Substitutions in a minibinder against Muribaculum intestinale TonB

An exposed β-strand edge poses a particular chemical problem: its backbone needs hydrogen-bond partners in the right register, while the side chains of any partner strand must fit the surface alongside. On the energy transducer TonB from Muribaculum intestinale, such an edge lay beside a helix bearing both nonpolar and charged residues. All structures and binding effects described here were model predictions, and experiments might show otherwise.

Target sequence: MQEDVKADASDEVCLAPDKPAQYPGGEVAMMRWIAANLRYPPVAYENKIQGRVVLQIEISATGEVDKVNVIRDAAPHLNAEAVRVAKKMKGWVPGTYNGRPVRTKMNLPITFKL

Starting 64-residue binder: GMTPEERRMVREQKEFLPGVSDEEILALLRENGSQLIKMRVERDANGRQTATITVEQRPPPPAQ

This is the structural model for those sequences.
Amino acid sequence: MQEDVKADASDEVCLAPDKPAQYPGGEVAMMRWIAANLRYPPVAYENKIQGRVVLQIEISATGEVDKVNVIRDAAPHLNAEAVRVAKKMKGWVPGTYNGRPVRTKMNLPITFKL
Amino acid sequence: GMTPEERRMVREQKEFLPGVSDEEILALLRENGSQLIKMRVERDANGRQTATITVEQRPPPPAQ
């Protein structure tokens, strides 16, 4: 009878999952979703502001993006747009380790150029 | 028919979506207001993922 293993691994990021988190429908679906939802912010465009935001997102064991960290910022409007879109992504298939869903993280560098 | 700019954007976009038809790529570009979206997902041996995205706005953003 091997139950009640303490799930102290419950909320920590698994750094080496067997399978990474995956956007539903794969990379093509992810790119289409990004293309439909991520916009060059109009104020940044009008002021010719370009830049690269690097996010690190955490995808929970239930497939939710519940932490979004800006690990390299650019301009405020660019940072805000990157964060908004990252938080809006839903339905991720969570990563797994030993057949169990786990919290994983993913780097998301986003370059805005004209 | 495609404009010359659309043809160029489809050609550029296709490099990031091998196996996707020109018609589907064109529809995507028309849906997003002619923003060229480049994305590459890479995974290391430990399963760490990086999705590198570039957003290039070619015409001015749509008015509405």

In the starting model, the binder's second strand, from Q49 to Q57, paired with the target's strand from N107 to K113. The binder's first strand, second helix and the loop carrying L17 lay against the target helix spanning E27 to A36. Each step made substitutions in the current lead, initially this design, and was compared with it.

Step 1 was T50V, in the binder's second strand. Predicted binding by the variant trailed that of the current lead. Valine has nearly threonine's shape without the hydroxyl, and it rested on the same target residues, N107 and P109. Binder T54 lost its contact with target K113, but little at position 50 itself explained the decline. The substitution was dropped.

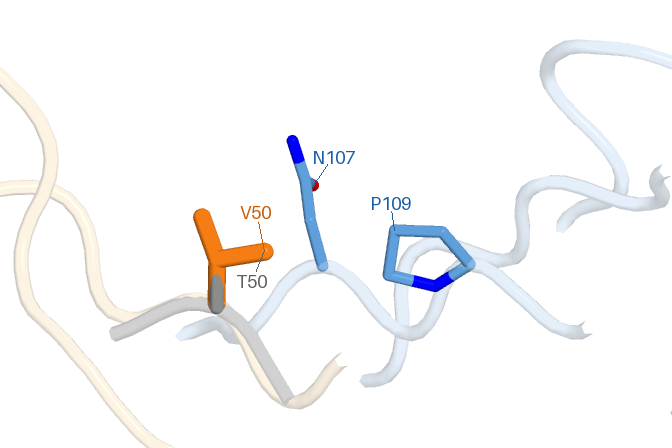
T50V beside target N107 and P109, with the old side chain gray, the new one orange and target residues blue. These views use one predicted model apiece and draw its polar contacts as dashes; some don't hold up in repeat predictions, and the text doesn't count them.

Step 2 combined I53V and E56W, and the model predicted much weaker binding. Both sites lay in the pairing strand, where I53 had sat against target I34, L108 and I110, and E56 against target K113. The variant could not be placed reliably. Shortening a nonpolar anchor and removing a negative charge beside a lysine were both plausible causes, and neither substitution was kept.

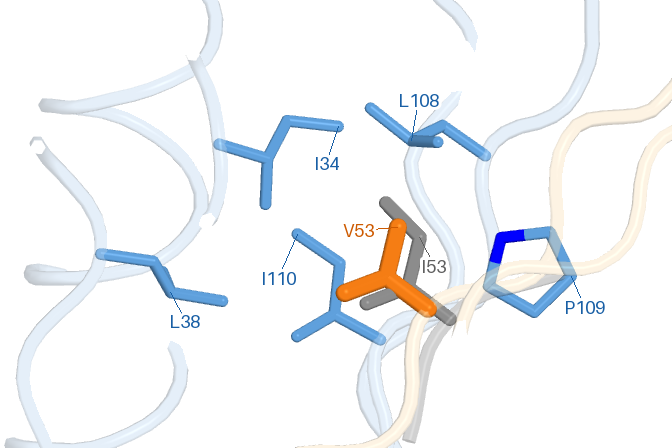
I53V with target I34, L38, L108, P109 and I110.

Step 3 introduced T50N, and the computed association seemed to deteriorate. Asparagine made no consistent target contact where threonine had touched N107 and P109. Binder R43 and Q49 also left target P20, and Q49 lost its hydrogen bond to the backbone of target A21. Asparagine favors strands less than threonine does, which may have loosened this end of the interface. It was discarded.

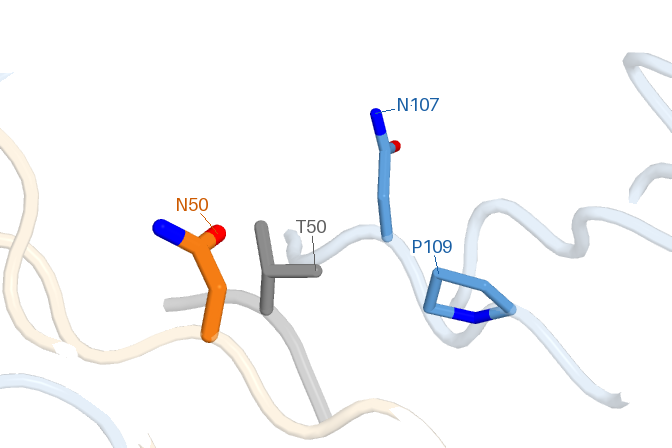
T50N near target N107 and P109.

Step 4 made L17F, R43A, E56D and P60E, which together greatly impaired predicted binding. Binder L17 had touched target M31, R43 had touched target P20, and E56 had lain against target K113, while P60 only grazed target Y45. With no trustworthy model of the new complex, the loss could not be traced to any one site, and the set was dropped.

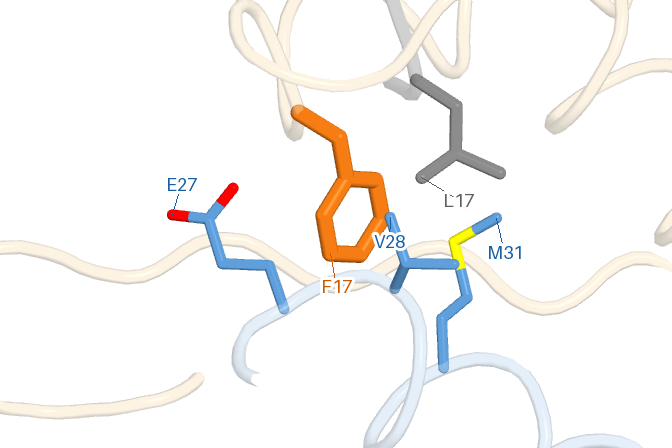
L17F with target E27, V28 and M31.

Step 5 brought in L17F, N32E, A51Y and T54N. Expected binding was sharply reduced, and the lead stayed. Binder L17 and N32 had met the target helix at M31 and A35, while A51 and T54 belonged to the pairing strand. A bulky tyrosine might have obstructed the backbone hydrogen bonding between position 51 and target N107, but the variant's placement was too uncertain to tell.

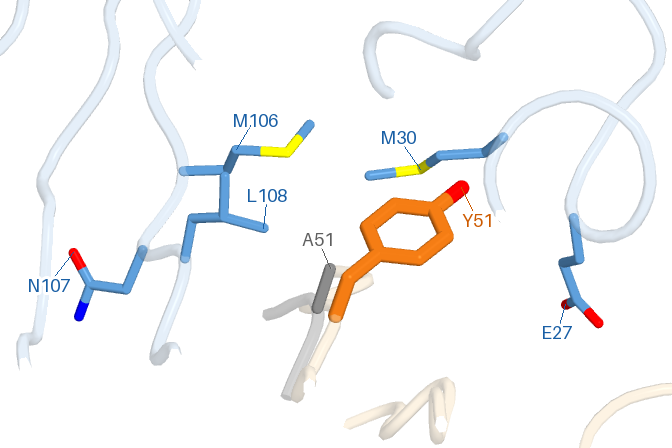
A51Y with target E27, M30, M106, N107 and L108.

Step 6 tested A51L alone, which seemed to hurt in the model. Leucine reached target M30, but the position no longer made its backbone hydrogen bond with target N107. Binder M39 lost its own contact with M30, and binder R43 and Q49 came away from target P20. The larger side chain probably pushed the strands apart, so alanine was retained.

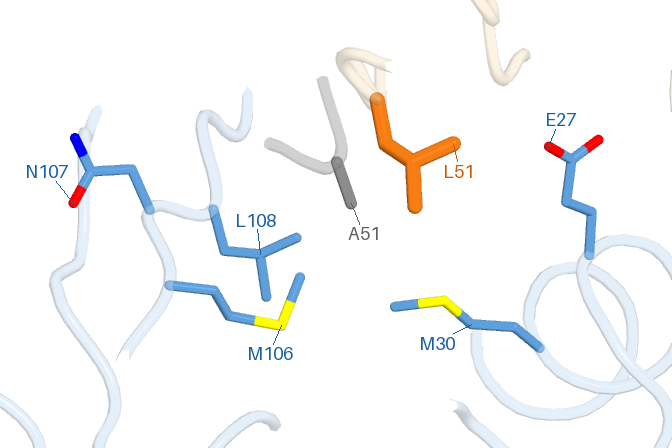
A51L with target E27, M30, M106, N107 and L108.

Step 7 combined E24L, N32V, Q49N and I53V. Predicted binding fell far behind that of the current lead, and no dependable complex emerged. E24L removed the charge that had paired with target R32, and N32V altered a neighbor of target A35. The other two shortened strand residues that had touched target P20 and M106 (Q49) and I34, L108 and I110 (I53). Any could have contributed, and none was kept.

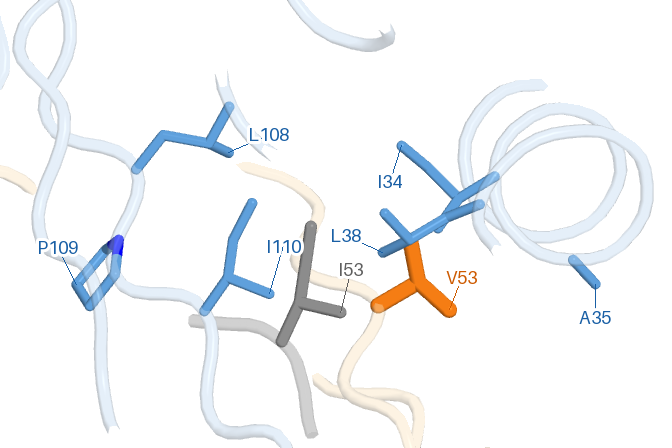
I53V laid onto the earlier design's pose, with target I34, A35, L38, L108, P109 and I110.

Step 8 introduced Q13Y and L28E, one in each binder helix, and binding was predicted to weaken. Q13 had only brushed target M31, whereas L28 had rested on target R32. Neither replacement held a contact, so the glutamate formed no lasting salt bridge with that arginine. Losing the leucine's nonpolar surface was a likely but unseparated cause, and the pair was dropped.

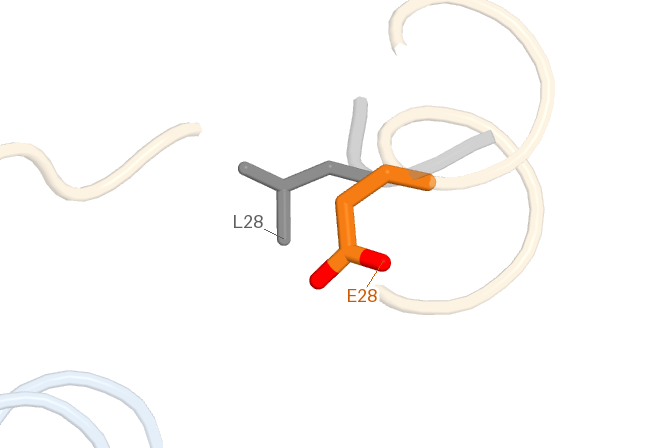
L28E, with the old binder laid onto the new pose and no target residue close enough to draw.

Step 9 was R48V, at the start of the binder's second strand, and the modelled association seemed to improve. Arginine and valine alike barely reached target N107, so contacts did not explain the gain. The β-branched valine may have steadied the strand, or removing a positive charge near target K105 may have helped. This variant became the current lead.

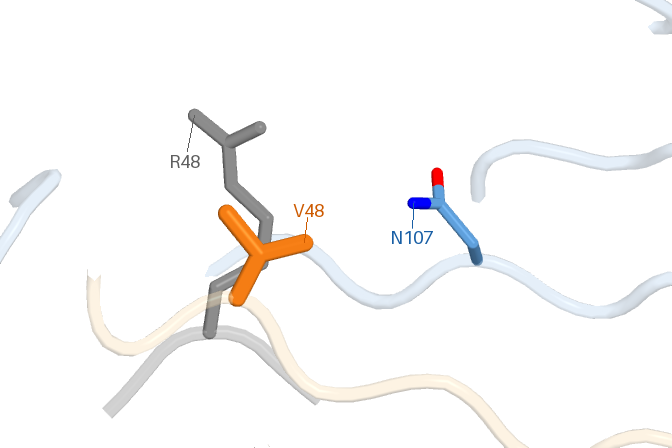
R48V near target N107.

Step 10 repeated T50V on the new lead, where it had essentially no effect on predicted binding. Valine again kept the contacts with target N107 and P109. Binder V48 gained a contact with target K105, while binder F16 left target M31 and binder I53 left target L108. The contrast with step 1 suggested that the effect depended on its surroundings. The substitution was not adopted.

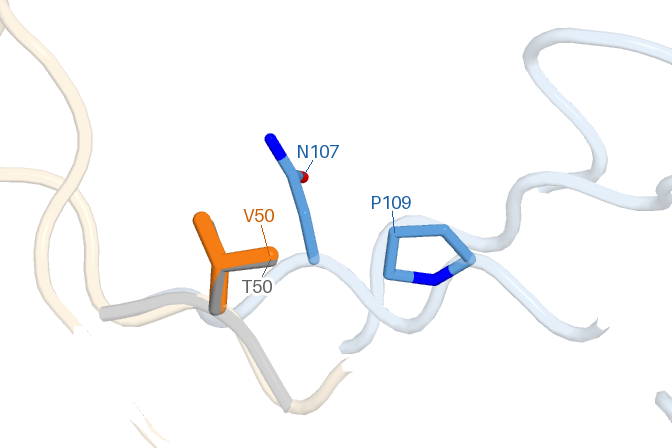
T50V with target N107 and P109.

Step 11 made Q13S, N32Q, Q49N and Q57R. Computed binding was greatly reduced, and the set was rejected. Binder S13 held no contact, while Q32 gained a hydrogen bond to the backbone of target A35. The shorter N49 lost the hydrogen bond to the backbone of target A21, and R57 lost contact with target L114. Both kept their backbone pairing, which suggested that side-chain fit at the strand's ends also mattered, though no substitution was isolated.

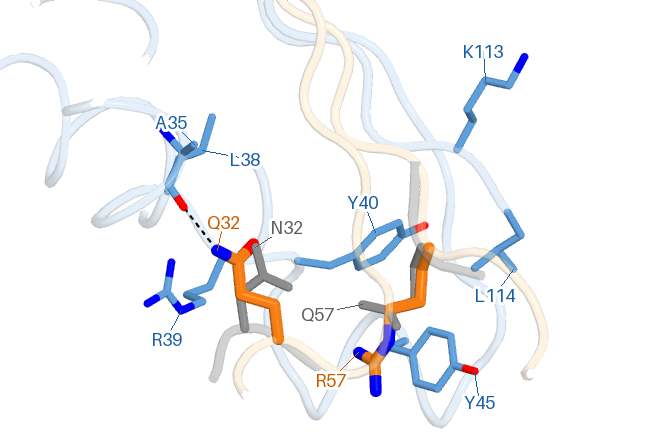
Q57R and N32Q with target A35, L38, R39, Y40, Y45, K113 and L114.

Step 12 paired L28V with I37L, and this seemed to hurt predicted binding. Binder V28 still touched target A35 and A36, and L37, in the first strand, added target I34 to its contacts with M31 and A35. Binder E56 lost target K113. These contacts explained little, although valine suits a helix less well than leucine, and leucine suits a strand less well than isoleucine. Neither was carried forward.

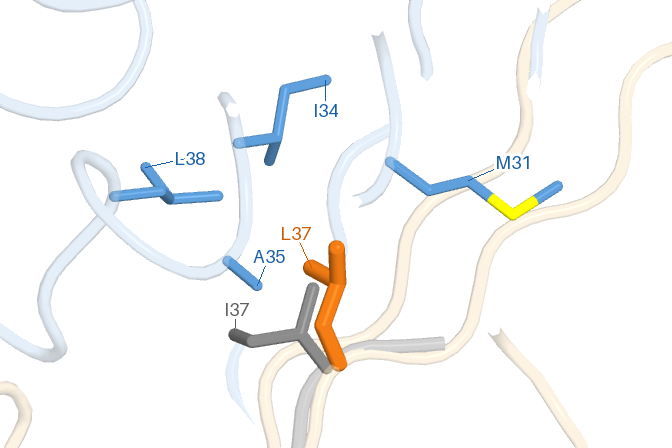
I37L with target M31, I34, A35 and L38.

Step 13 combined G19F, V41A, R43Y and Q49D. Modelled binding trailed that of the current lead by a wide margin, with no credible placement on the target. Binder G19 had made no regular contact, and V41 had touched target E27. Binder R43 and Q49 had both rested on target P20, hydrogen bonding to the backbones of target P17 and A21 respectively. Disturbing this polar cluster may have been costly, and the set was discarded.

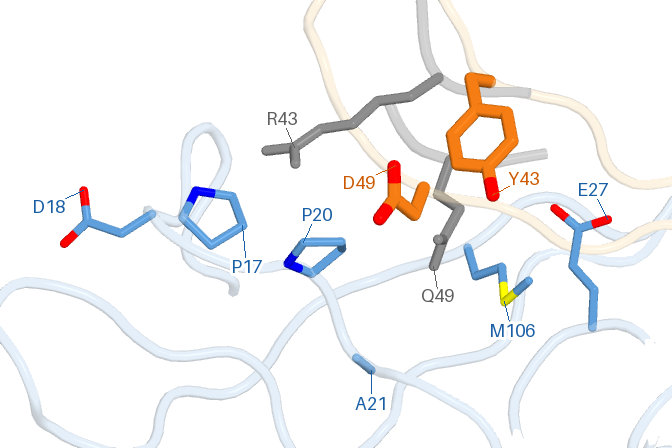
Q49D and R43Y laid onto the earlier design's pose, with target P17, D18, P20, A21, E27 and M106.

Step 14 introduced T50V with P59R, and binding was predicted to improve. Binder V50 kept the contacts with target N107 and P109, and R59, in the tail, only skimmed target Y45, as proline had. However, binder P60 and P61 now settled on Y45, and P61 also reached target P42. Since T50V alone had been neutral on this lead, P59R probably made the difference, perhaps by freeing the tail to lay its prolines on the aromatic ring. Both entered the current lead.

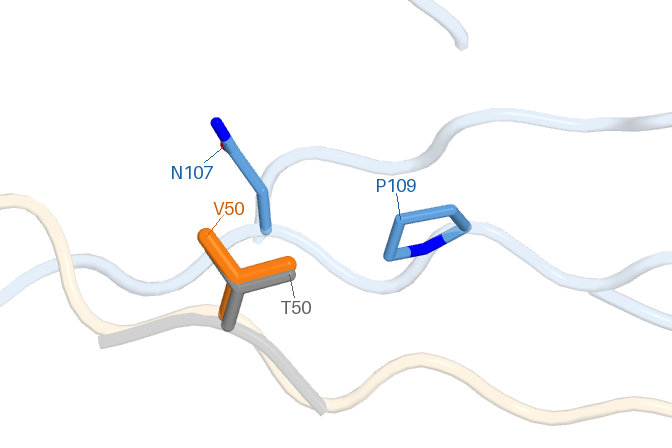
T50V alongside target N107 and P109.

Step 15 made Q13Y and K14R in the binder's first helix, and the computed association seemed to deteriorate. Tyrosine reached target M31 and A35, where glutamine had barely touched M31, and position 14 stayed clear of the target. The added contacts did not account for the decline, and the pair was dropped.

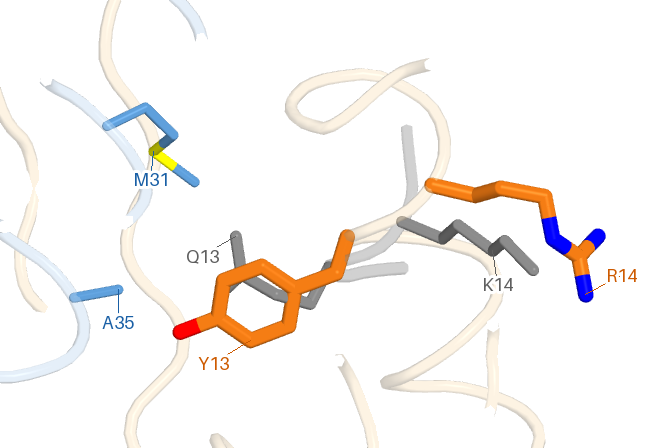
Q13Y and K14R with target M31 and A35.

Step 16 introduced F16E and V41T, which left predicted binding about where it was. Binder E16 still touched target M31, and the hydroxyl of T41 added a hydrogen bond to target E27. Binder E31 formed a salt bridge with target R39, but binder Q49 lost its bond to target A21 and binder V55 left target F112. Gains and losses may have cancelled, and the lead stayed.

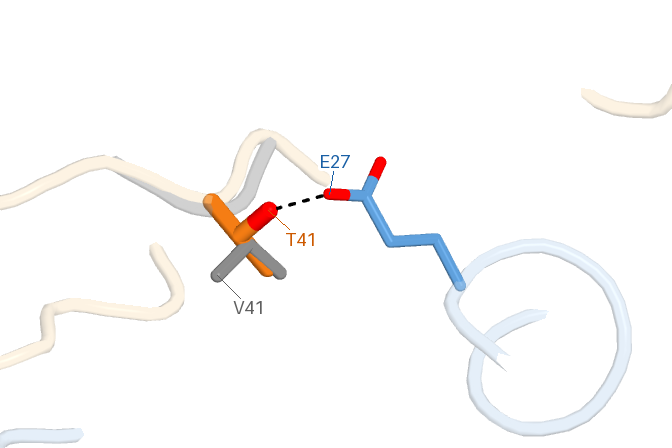
V41T beside target E27.

Step 17 brought in L17F, L28E, L36I and A51P. Expected binding was reduced, and none was kept. Binder F17 added target A35 to its contacts, and position 36 remained off the interface. E28 gave up the leucine's contacts with target A35 and A36. P51 touched target E27 but lost the backbone bond with target N107, consistent with proline having no amide hydrogen. Either loss could have outweighed the gain.

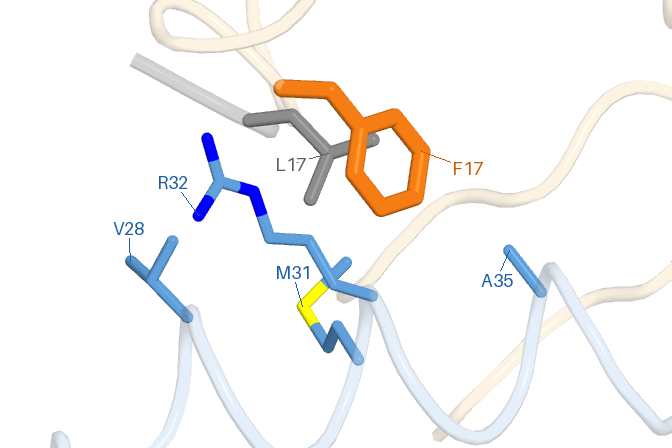
L17F with target V28, M31, R32 and A35.

Step 18 combined F16E, L17M, V20A and E31R, which seemed to help predicted binding. The flexible binder M17 kept the contacts with target M31 and R32 and extended to A35, while E16 now only grazed M31. Binder A20 and R31 stayed at the margin, near target R32 and A36 respectively. A better fit at position 17 was plausible but unproven, particularly as F17 had reached the same residues. All four passed into the current lead.

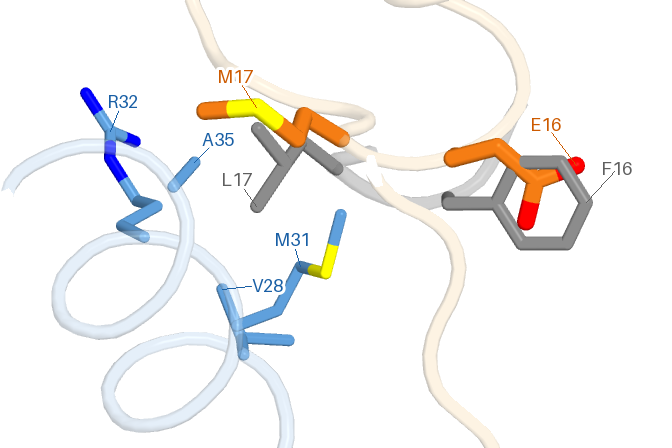
L17M and F16E with target V28, M31, R32 and A35.

Step 19 was V55L, in the pairing strand. Predicted binding resembled that of the current lead. Leucine preserved the backbone bonds with target T111 and K113 and the contacts with L38 and F112, and also reached target R39 and Y40. The site apparently had room for a larger side chain without rewarding it, so valine stayed.

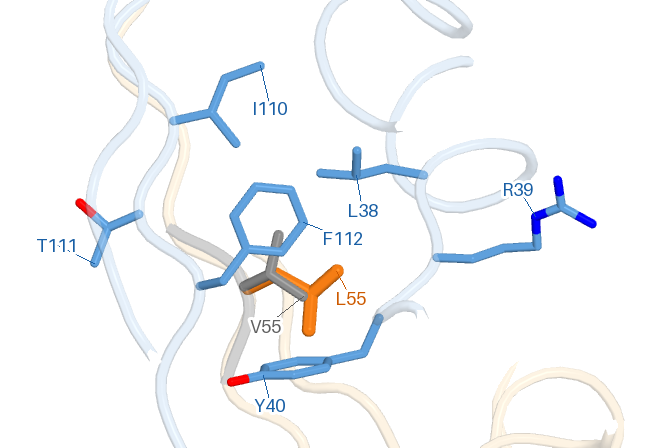
V55L with target L38, R39, Y40, I110, T111 and F112.

The best design overall came from step 18 and carried F16E, L17M, V20A, E31R, R48V, T50V and P59R. It was predicted to bind far better than the starting design, with a confidently modelled interface.

Final sequence: GMTPEERRMVREQKEEMPGASDEEILALLRRNGSQLIKMRVERDANGVQVATITVEQRRPPPAQ

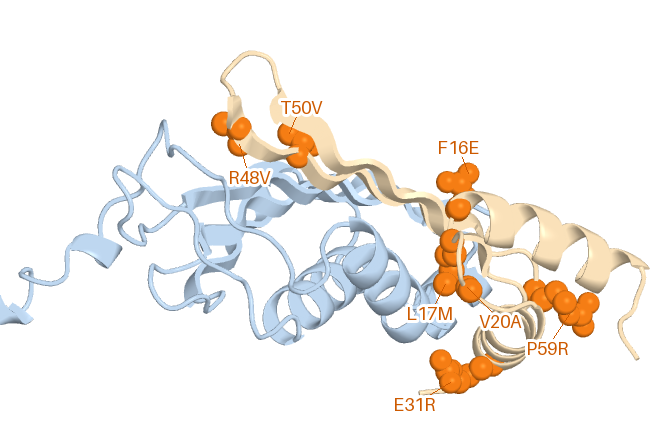
The whole final complex, with the target pale blue, the binder pale orange and side chains that differ from the start as orange spheres.

The predictions favored a binder strand paired with target N107 to K113 through the backbones of positions 49, 51, 53, 55 and 57. Along it, they preferred valine to arginine at 48, a small alanine at 51, and threonine or valine at 50, where asparagine was costly. Valine or leucine at 55 suited target L38 and F112. The leads all retained Q49 by target P20 and A21, I53 against target I34 and I110, E56 beside target K113, and Q57 against target Y40 and Y45. Changes at those four positions appeared only in multiple substitutions, all predicted to be far worse.

Against the target helix, the favored arrangement was mostly nonpolar, with binder M17, L28, I37 and M39 covering the face around target M31 and A35, and binder E24 pairing with target R32. Beyond the strand, tail prolines on target P42 and Y45 accompanied a predicted gain. The models argued against bulk or proline at 51 and, less directly, against glutamate at 28 or shorter side chains at 49 and 53. Extra contacts alone were a poor guide to predicted binding, especially when they came at the expense of strand pairing.